Nanobody replacements at a strand-rich site on Klebsiella LpfD

Target, the long polar fimbrial protein LpfD from Klebsiella: MNKYIPTPIEDKSNQNNQGFACNPGGSIFDTGSLGYISLYFTRPFVGQVTIPPTVILSVYGTRKTGSYSGIPLTQISMSGSVTVPQSCEINTGKAINIDFEDIAANHFKTAGQMPKDFSPHVVNMTVACTNISAGVKIALSFQGMADTNDSTALATTNRDIAVRIENITGVKIPVISGLLPVNFNYPSQTGDTTMKIYPINTTGNLPSGGGFTATATIQAEIE

Starting nanobody (VHH): QVQLQESGGGLVQPGGSLRLSCAASGFTFSPGILSWVRQAPGEGREWVSGISTSSDFKDYADSVKGRFTIARDNVKNTLYLLMDSLKSDDTAVYYCAKLTNNFVVRDVENYDSWGQGTQVTVSS

The two are predicted to dock like this:
Amino acid sequence: MNKYIPTPIEDKSNQNNQGFACNPGGSIFDTGSLGYISLYFTRPFVGQVTIPPTVILSVYGTRKTGSYSGIPLTQISMSGSVTVPQSCEINTGKAINIDFEDIAANHFKTAGQMPKDFSPHVVNMTVACTNISAGVKIALSFQGMADTNDSTALATTNRDIAVRIENITGVKIPVISGLLPVNFNYPSQTGDTTMKIYPINTTGNLPSGGGFTATATIQAEIE
Amino acid sequence: QVQLQESGGGLVQPGGSLRLSCAASGFTFSPGILSWVRQAPGEGREWVSGISTSSDFKDYADSVKGRFTIARDNVKNTLYLLMDSLKSDDTAVYYCAKLTNNFVVRDVENYDSWGQGTQVTVSS
């Protein structure tokens, strides 16, 4: 049988009708020792909430029914914290592969420039989050090795080639420190953003032939 | 689960206009890109235009810039393509398609939902 009683409660008594004795063999009284406390949150919250030390039970003793001391025999207190985290996931956790296809090395002549006749790839990225409150901003950052000649661009396996990331209006998004804002829908807890991505020459040298690759980790930044 | 249905195609003279519609159902809204893709007889699919589900991004193929306008009505969950100054080269079946994951927007191979298409014919 479930014996849970809603709080607050009062005037619950465990009476000992044997009387107290000041000599050996007298009656000893005690209280119950087992119960449950369930926390109920009337409103959703995010982050950490601290429960200050709070007396939840006071026990009193008396020899006269209805006449209690103002000082409890003992008290039980509760304290602690509750944490509700925020999180985001990009592209359902799956890797994004971007193929720039074949590029003639002689189209890569000028430092700071993309290949001749190259069109930047436009890439859509989706974000799904939990527990993001209205007004909280979401952005993406691109974590990877910066090119030695252009610290804003992502290094590749070819020392003369790096990868540039921009927003849709052509503003550069530096690797590591740059942020690409996400247009976030708070009711659905989802959003998207779009980037331009293209290779650049960073040395002014004619790049060696063959393939090149680069990798980066995309992180969601929750403000 | 996503269902896409195109309408508004037809026969039009060069220099004319058409408005294509694409009704989406099976979900209310999800992140991604909605695009128009066309295929002329005997040719591959050509990406025409795309719009993000938030409408902060729009893009057009060079062949249609300045002539076509993409728009989305979030209340009706409908994608539009207003085609002006039509040319015979615009003759094709026009498909509505959705890109859900993080892929290159112009790469039609990665689009995961497709309508049945609507025929646009531009001839004198």

Residues were numbered sequentially along each chain, not by an antibody scheme. Every interface was generated by a model, and every effect on binding was predicted from those structures rather than measured.

The site comprised target strand residues H121 to T126, N183, T190 to D192 and T194, with loop residues I90, N91, I96, I98 and I168. The nanobody's CDR3 lay along one strand, its F103 and V105 forming backbone hydrogen bonds with target N124 and V122, respectively. Each step placed replacements in the incumbent, the best nanobody up to that point.

In step 1, variant F57S/N102D behaved in the model as a severely compromised binder. In CDR2, F57 had rested on target V122, I168 and T194, while N102 in CDR3 had hydrogen-bonded to target N91 and T126. No reliable pose emerged. Losing the ring or placing a charge beside nonpolar target I96 and M125 could each have been costly.

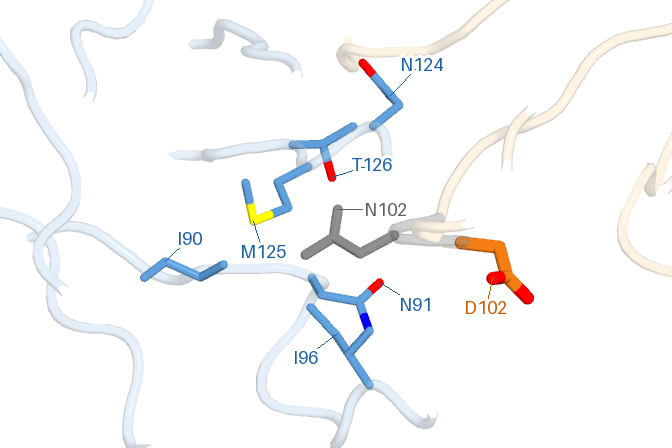
N102D laid onto the earlier design's pose near target N91, I96, M125 and T126, with the old side chain gray, the new one orange and target residues blue. In every panel, a dashed line is a polar contact in that particular model; the description keeps to bonds found in a majority of the models.

The F57A/F103H variant of step 2 was predicted to bind far worse, and its position was uncertain. Alanine probably could not cover target V122, I168 and T194 as the ring had. Histidine could in principle have kept the backbone bond to target N124, but its effect was not separated.

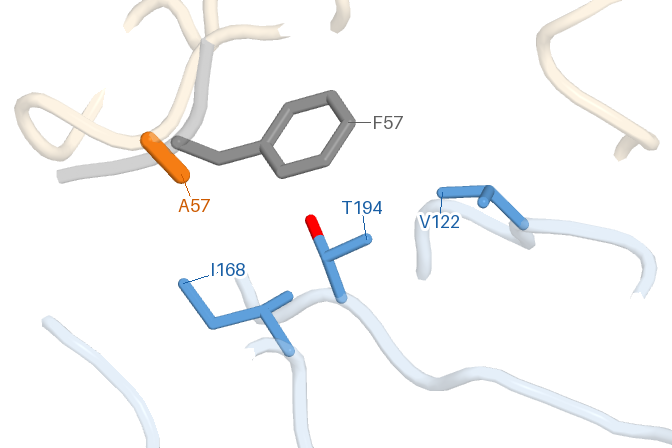
F57A laid onto the earlier design's pose, with target V122, I168 and T194.

Under P31N/V104Q, in step 3, predicted binding was much worse. P31 in CDR1 had lain against target T126, T190 and G191, and binder V104 against target H121. Both replacements put polar amides where compact nonpolar groups had fitted, a plausible penalty, although no dependable structure showed it.

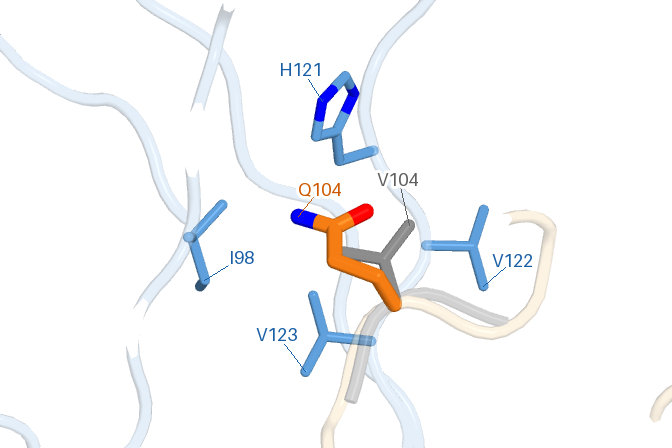
V104Q laid onto the earlier design's pose, with target I98, H121, V122 and V123.

What D56P/D59N/F103V did to computed binding in step 4 was reduce it sharply. Binder D56 had only grazed target N183, D59 had no lasting partner, and F103 had bonded through its backbone. The variant could not be placed reliably, and the old contacts did not explain the loss.

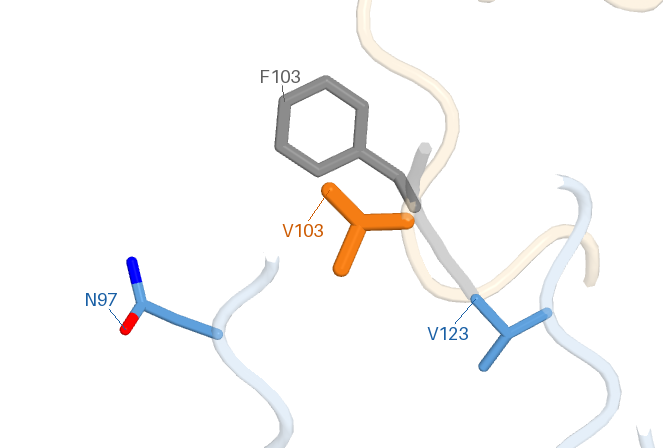
F103V, with target N97 and V123.

When D56N/D59N/V104E went into the binder in step 5, predicted affinity fell steeply. The amides altered CDR2 positions with little target contact, whereas glutamate put a charge where valine had met target H121. That made V104E a suspect, though no trustworthy pose was available to check.

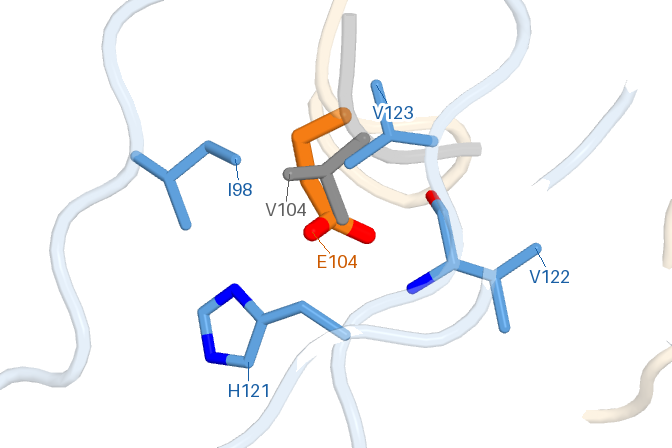
V104E, with target I98, H121, V122 and V123.

Against the incumbent, G32Y/T53P/N101D in step 6 lost heavily on predicted binding. The original residues had made only glancing contacts: G32 with target N124, T126 and D192, T53 with target D192, and N101 with target N91 and N124. The new pose was unresolved. Added bulk, a constrained backbone or a new charge might each have disturbed the fit.

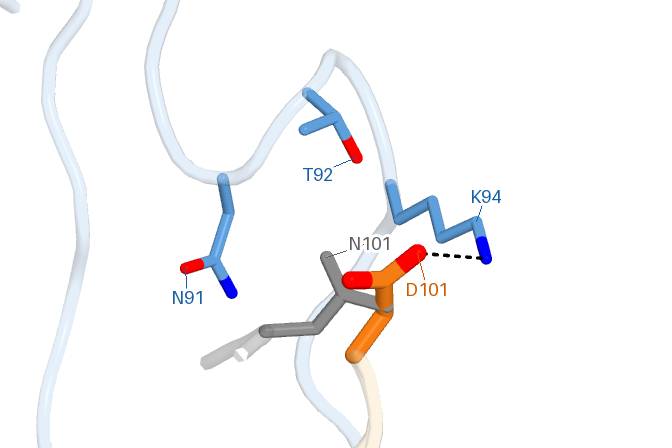
N101D, with target N91, T92 and K94.

In step 7, variant F57I/V104I behaved as a much poorer binder in the prediction and had no convincing pose. Both positions stayed hydrophobic, which suggested that shape also mattered, either against target V122, I168 and T194 or beside target H121.

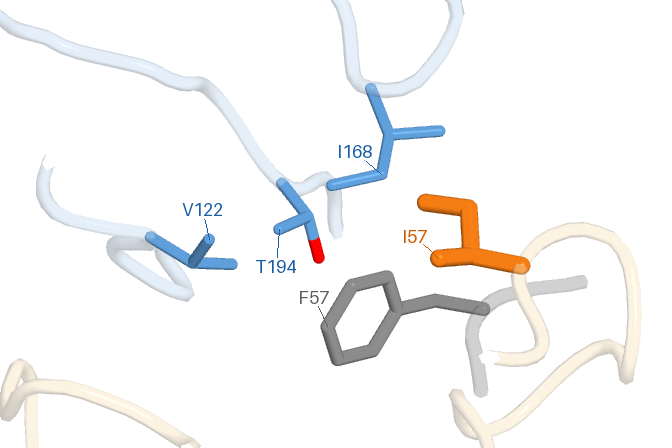
F57I, with target V122, I168 and T194.

The P31Y/D56L/F57Q variant of step 8 was expected to bind far worse. It put a large ring where proline had fitted against target T190 and G191, removed a polar group near target N183, and took the aromatic ring away from target V122 and I168. With the pose uncertain, these possible costs could not be told apart.

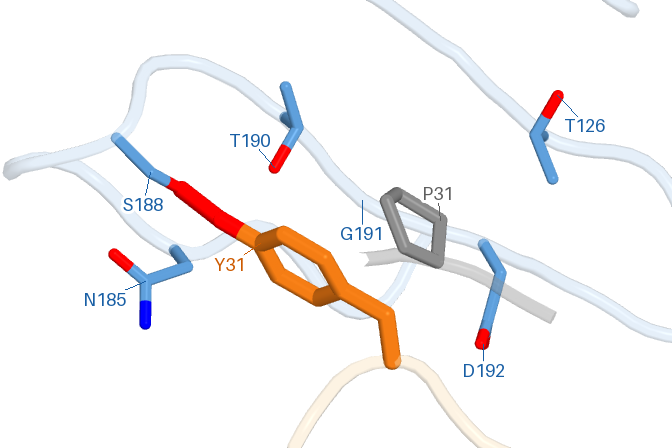
P31Y, with target T126, T190, G191 and D192.

Under D56Y/F57G, in step 9, modelled binding was far worse, with no settled pose. Glycine left no side chain to cover target V122, I168 and T194, and a ring one position earlier apparently did not compensate.

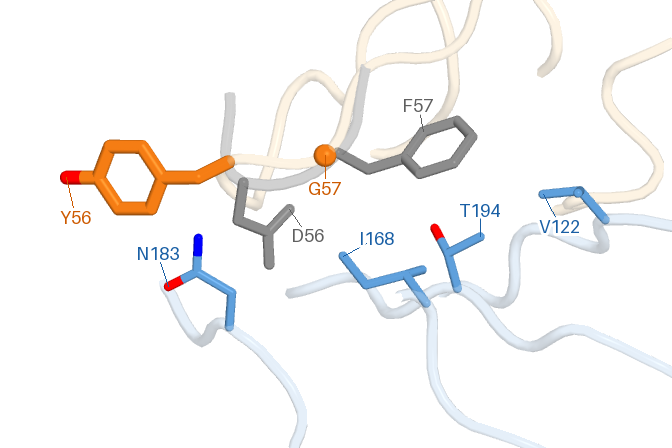
D56Y and F57G laid onto the earlier design's pose, with target V122, I168, N183 and T194.

The effect of D56S/N102L/F103V in step 10 was to reduce predicted binding greatly. Leucine resembles asparagine in size but could not reproduce the side-chain hydrogen bonding of binder N102 to target T126. This was only a candidate cause, given the accompanying replacements and an unreliable pose.

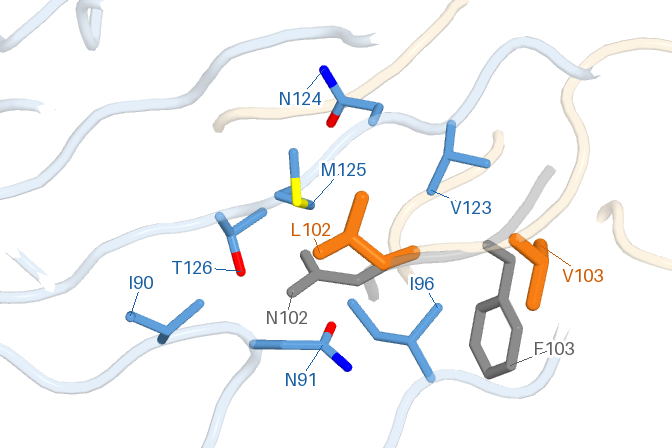
N102L and F103V, with target N91, I96, N124, M125 and T126.

When S54Y/F103Y was introduced in step 11, predicted affinity held about level. Binder S54 had brushed target N183 and D192, and Y54 now leaned on that asparagine. Y103 kept the backbone bond to target N124. Binder P31 gained contact with target D192, and binder D56 a hydrogen bond to target N183. These additions brought no clear advantage, so the starting design remained the incumbent.

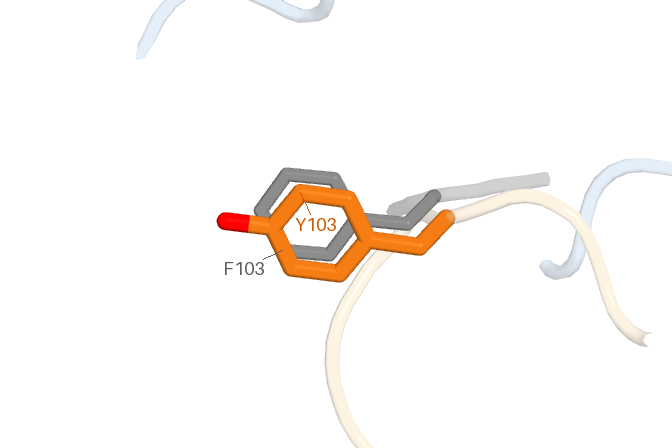
F103Y, with no target residue close enough to be drawn.

Against the incumbent, D59V/N101H/V105M in step 12 was predicted to lose by a wide margin. Binder V105 had paired its backbone with target V122 and nestled against target V122 and V123, while the other positions had little or no contact. A long, flexible methionine may have suited that pairing less well, but the variant's placement was unclear.

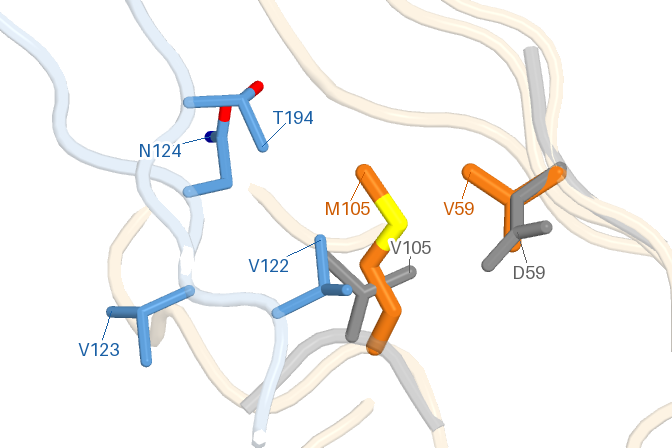
V105M and D59V laid onto the earlier design's pose, with target V122, V123, N124 and T194.

In step 13, variant S54D/F103Y behaved as a badly compromised binder in the model and lacked a reliable pose. It differed from step 11 only in having aspartate instead of tyrosine at binder position 54. Repulsion from nearby target D192 was a reasonable inference.

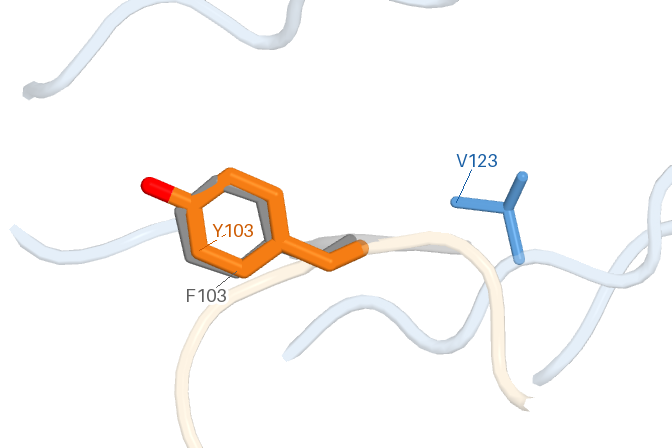
F103Y, with target V123.

The S52D/F103Y variant of step 14 was computed to bind far worse, again without a clear pose. Binder S52 had lightly touched target D192. Since F103Y had been tolerated in step 11, suspicion fell on bringing two carboxylates together.

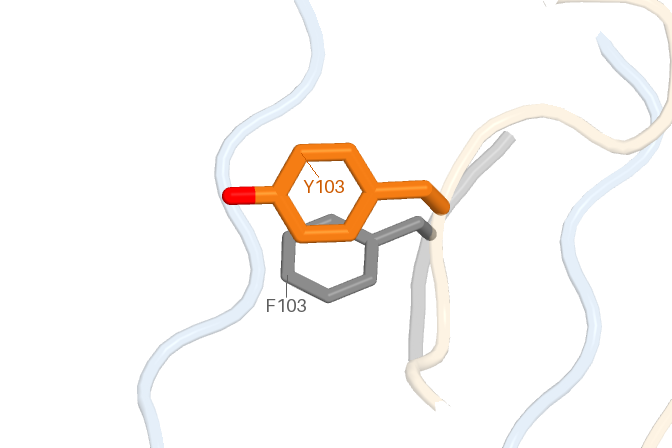
F103Y, with no target residue within drawing distance.

Under I33M/N101G/F103A, in step 15, predicted binding was far better, and the variant became the incumbent. M33 lay against target N124 as isoleucine had, G101 still only skimmed target N91 and N124, and A103 kept the backbone bond to target N124. The gains appeared elsewhere: the backbone of binder T53 hydrogen-bonded to target D192, and binder L99 met target N124. A less bulky CDR3 or a more adaptable side chain at 33 may have let the nanobody settle better, but no replacement could be credited alone.

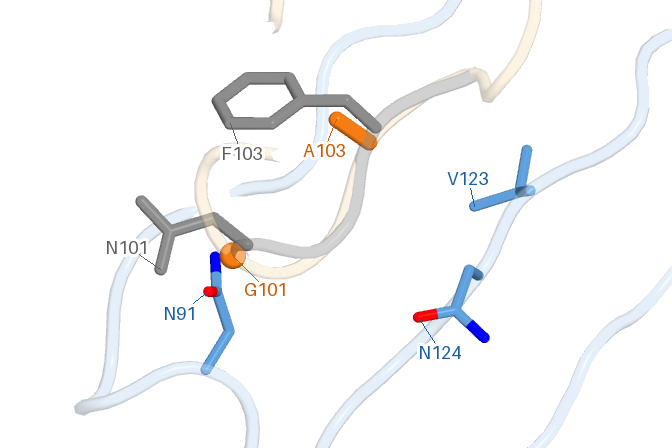
F103A and N101G, with target N91, V123 and N124.

What F57Y/A103I did in step 16, relative to the new incumbent, was reduce predicted binding sharply, and it was discarded. Y57 covered target V122, I168 and T194 as phenylalanine had. I103, however, lost the backbone bond to target N124 and made only faint contacts, and binder L99 also parted from target N124. The branched side chain probably disturbed the strand pairing, which would fit the losses of both F103V variants.

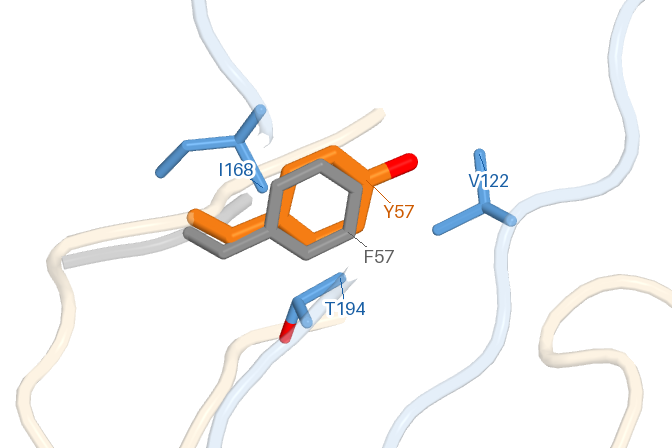
F57Y, with target V122, I168 and T194.

When F57Y/G101Q was put into the incumbent in step 17, predicted affinity rose, and both replacements were kept. Y57 again preserved the ring's contacts. Q101 grazed target N91 and T126 rather than N91 and N124, and binder N102 gained a hydrogen bond to the backbone of target I90. The gain could not be assigned to either replacement, but it pointed further toward A103I as the liability in step 16.

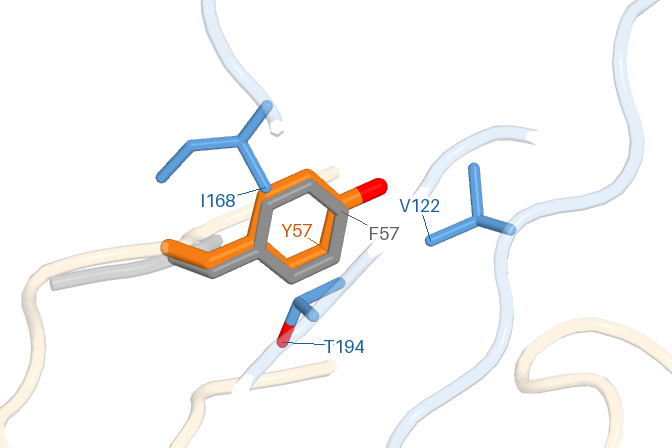
F57Y beside target V122, I168 and T194.

The step 17 design was the best overall. It carried I33M, F57Y, N101Q and F103A relative to the start and was predicted to bind far better, with moderate confidence in the modelled interface.

Final nanobody: QVQLQESGGGLVQPGGSLRLSCAASGFTFSPGMLSWVRQAPGEGREWVSGISTSSDYKDYADSVKGRFTIARDNVKNTLYLLMDSLKSDDTAVYYCAKLTQNAVVRDVENYDSWGQGTQVTVSS

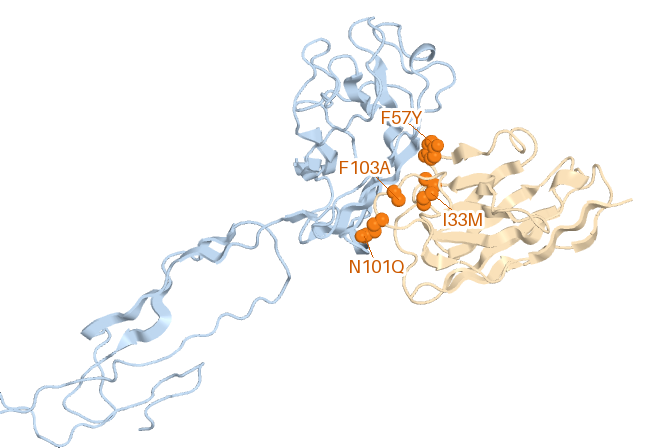
The whole final complex, with the target pale blue, the binder pale orange and side chains that differ from the start as orange spheres.

The predictions favored a CDR3 that paired with the target strand, through the backbones of binder A103 and V105 to target N124 and V122. Around that pairing, they favored asparagine at binder 102 for hydrogen bonds to target I90, N91 and T126, and compact valines at 104 and 105 against target I98 and H121 to V123. Binder position 57 suited phenylalanine or tyrosine over target V122, I168 and T194. In CDR1, P31 and M33 rested on target T190 and N124, while polar T53, S54 and D56 in CDR2 hydrogen-bonded to target D192 or N183.

The predictions disfavored a nonaromatic residue at binder 57, valine or isoleucine at 103, loss of the amide at 102, and new acidic side chains near target D192 or along the contacting stretch of CDR3. Because every step combined replacements, these preferences remained largely inferences.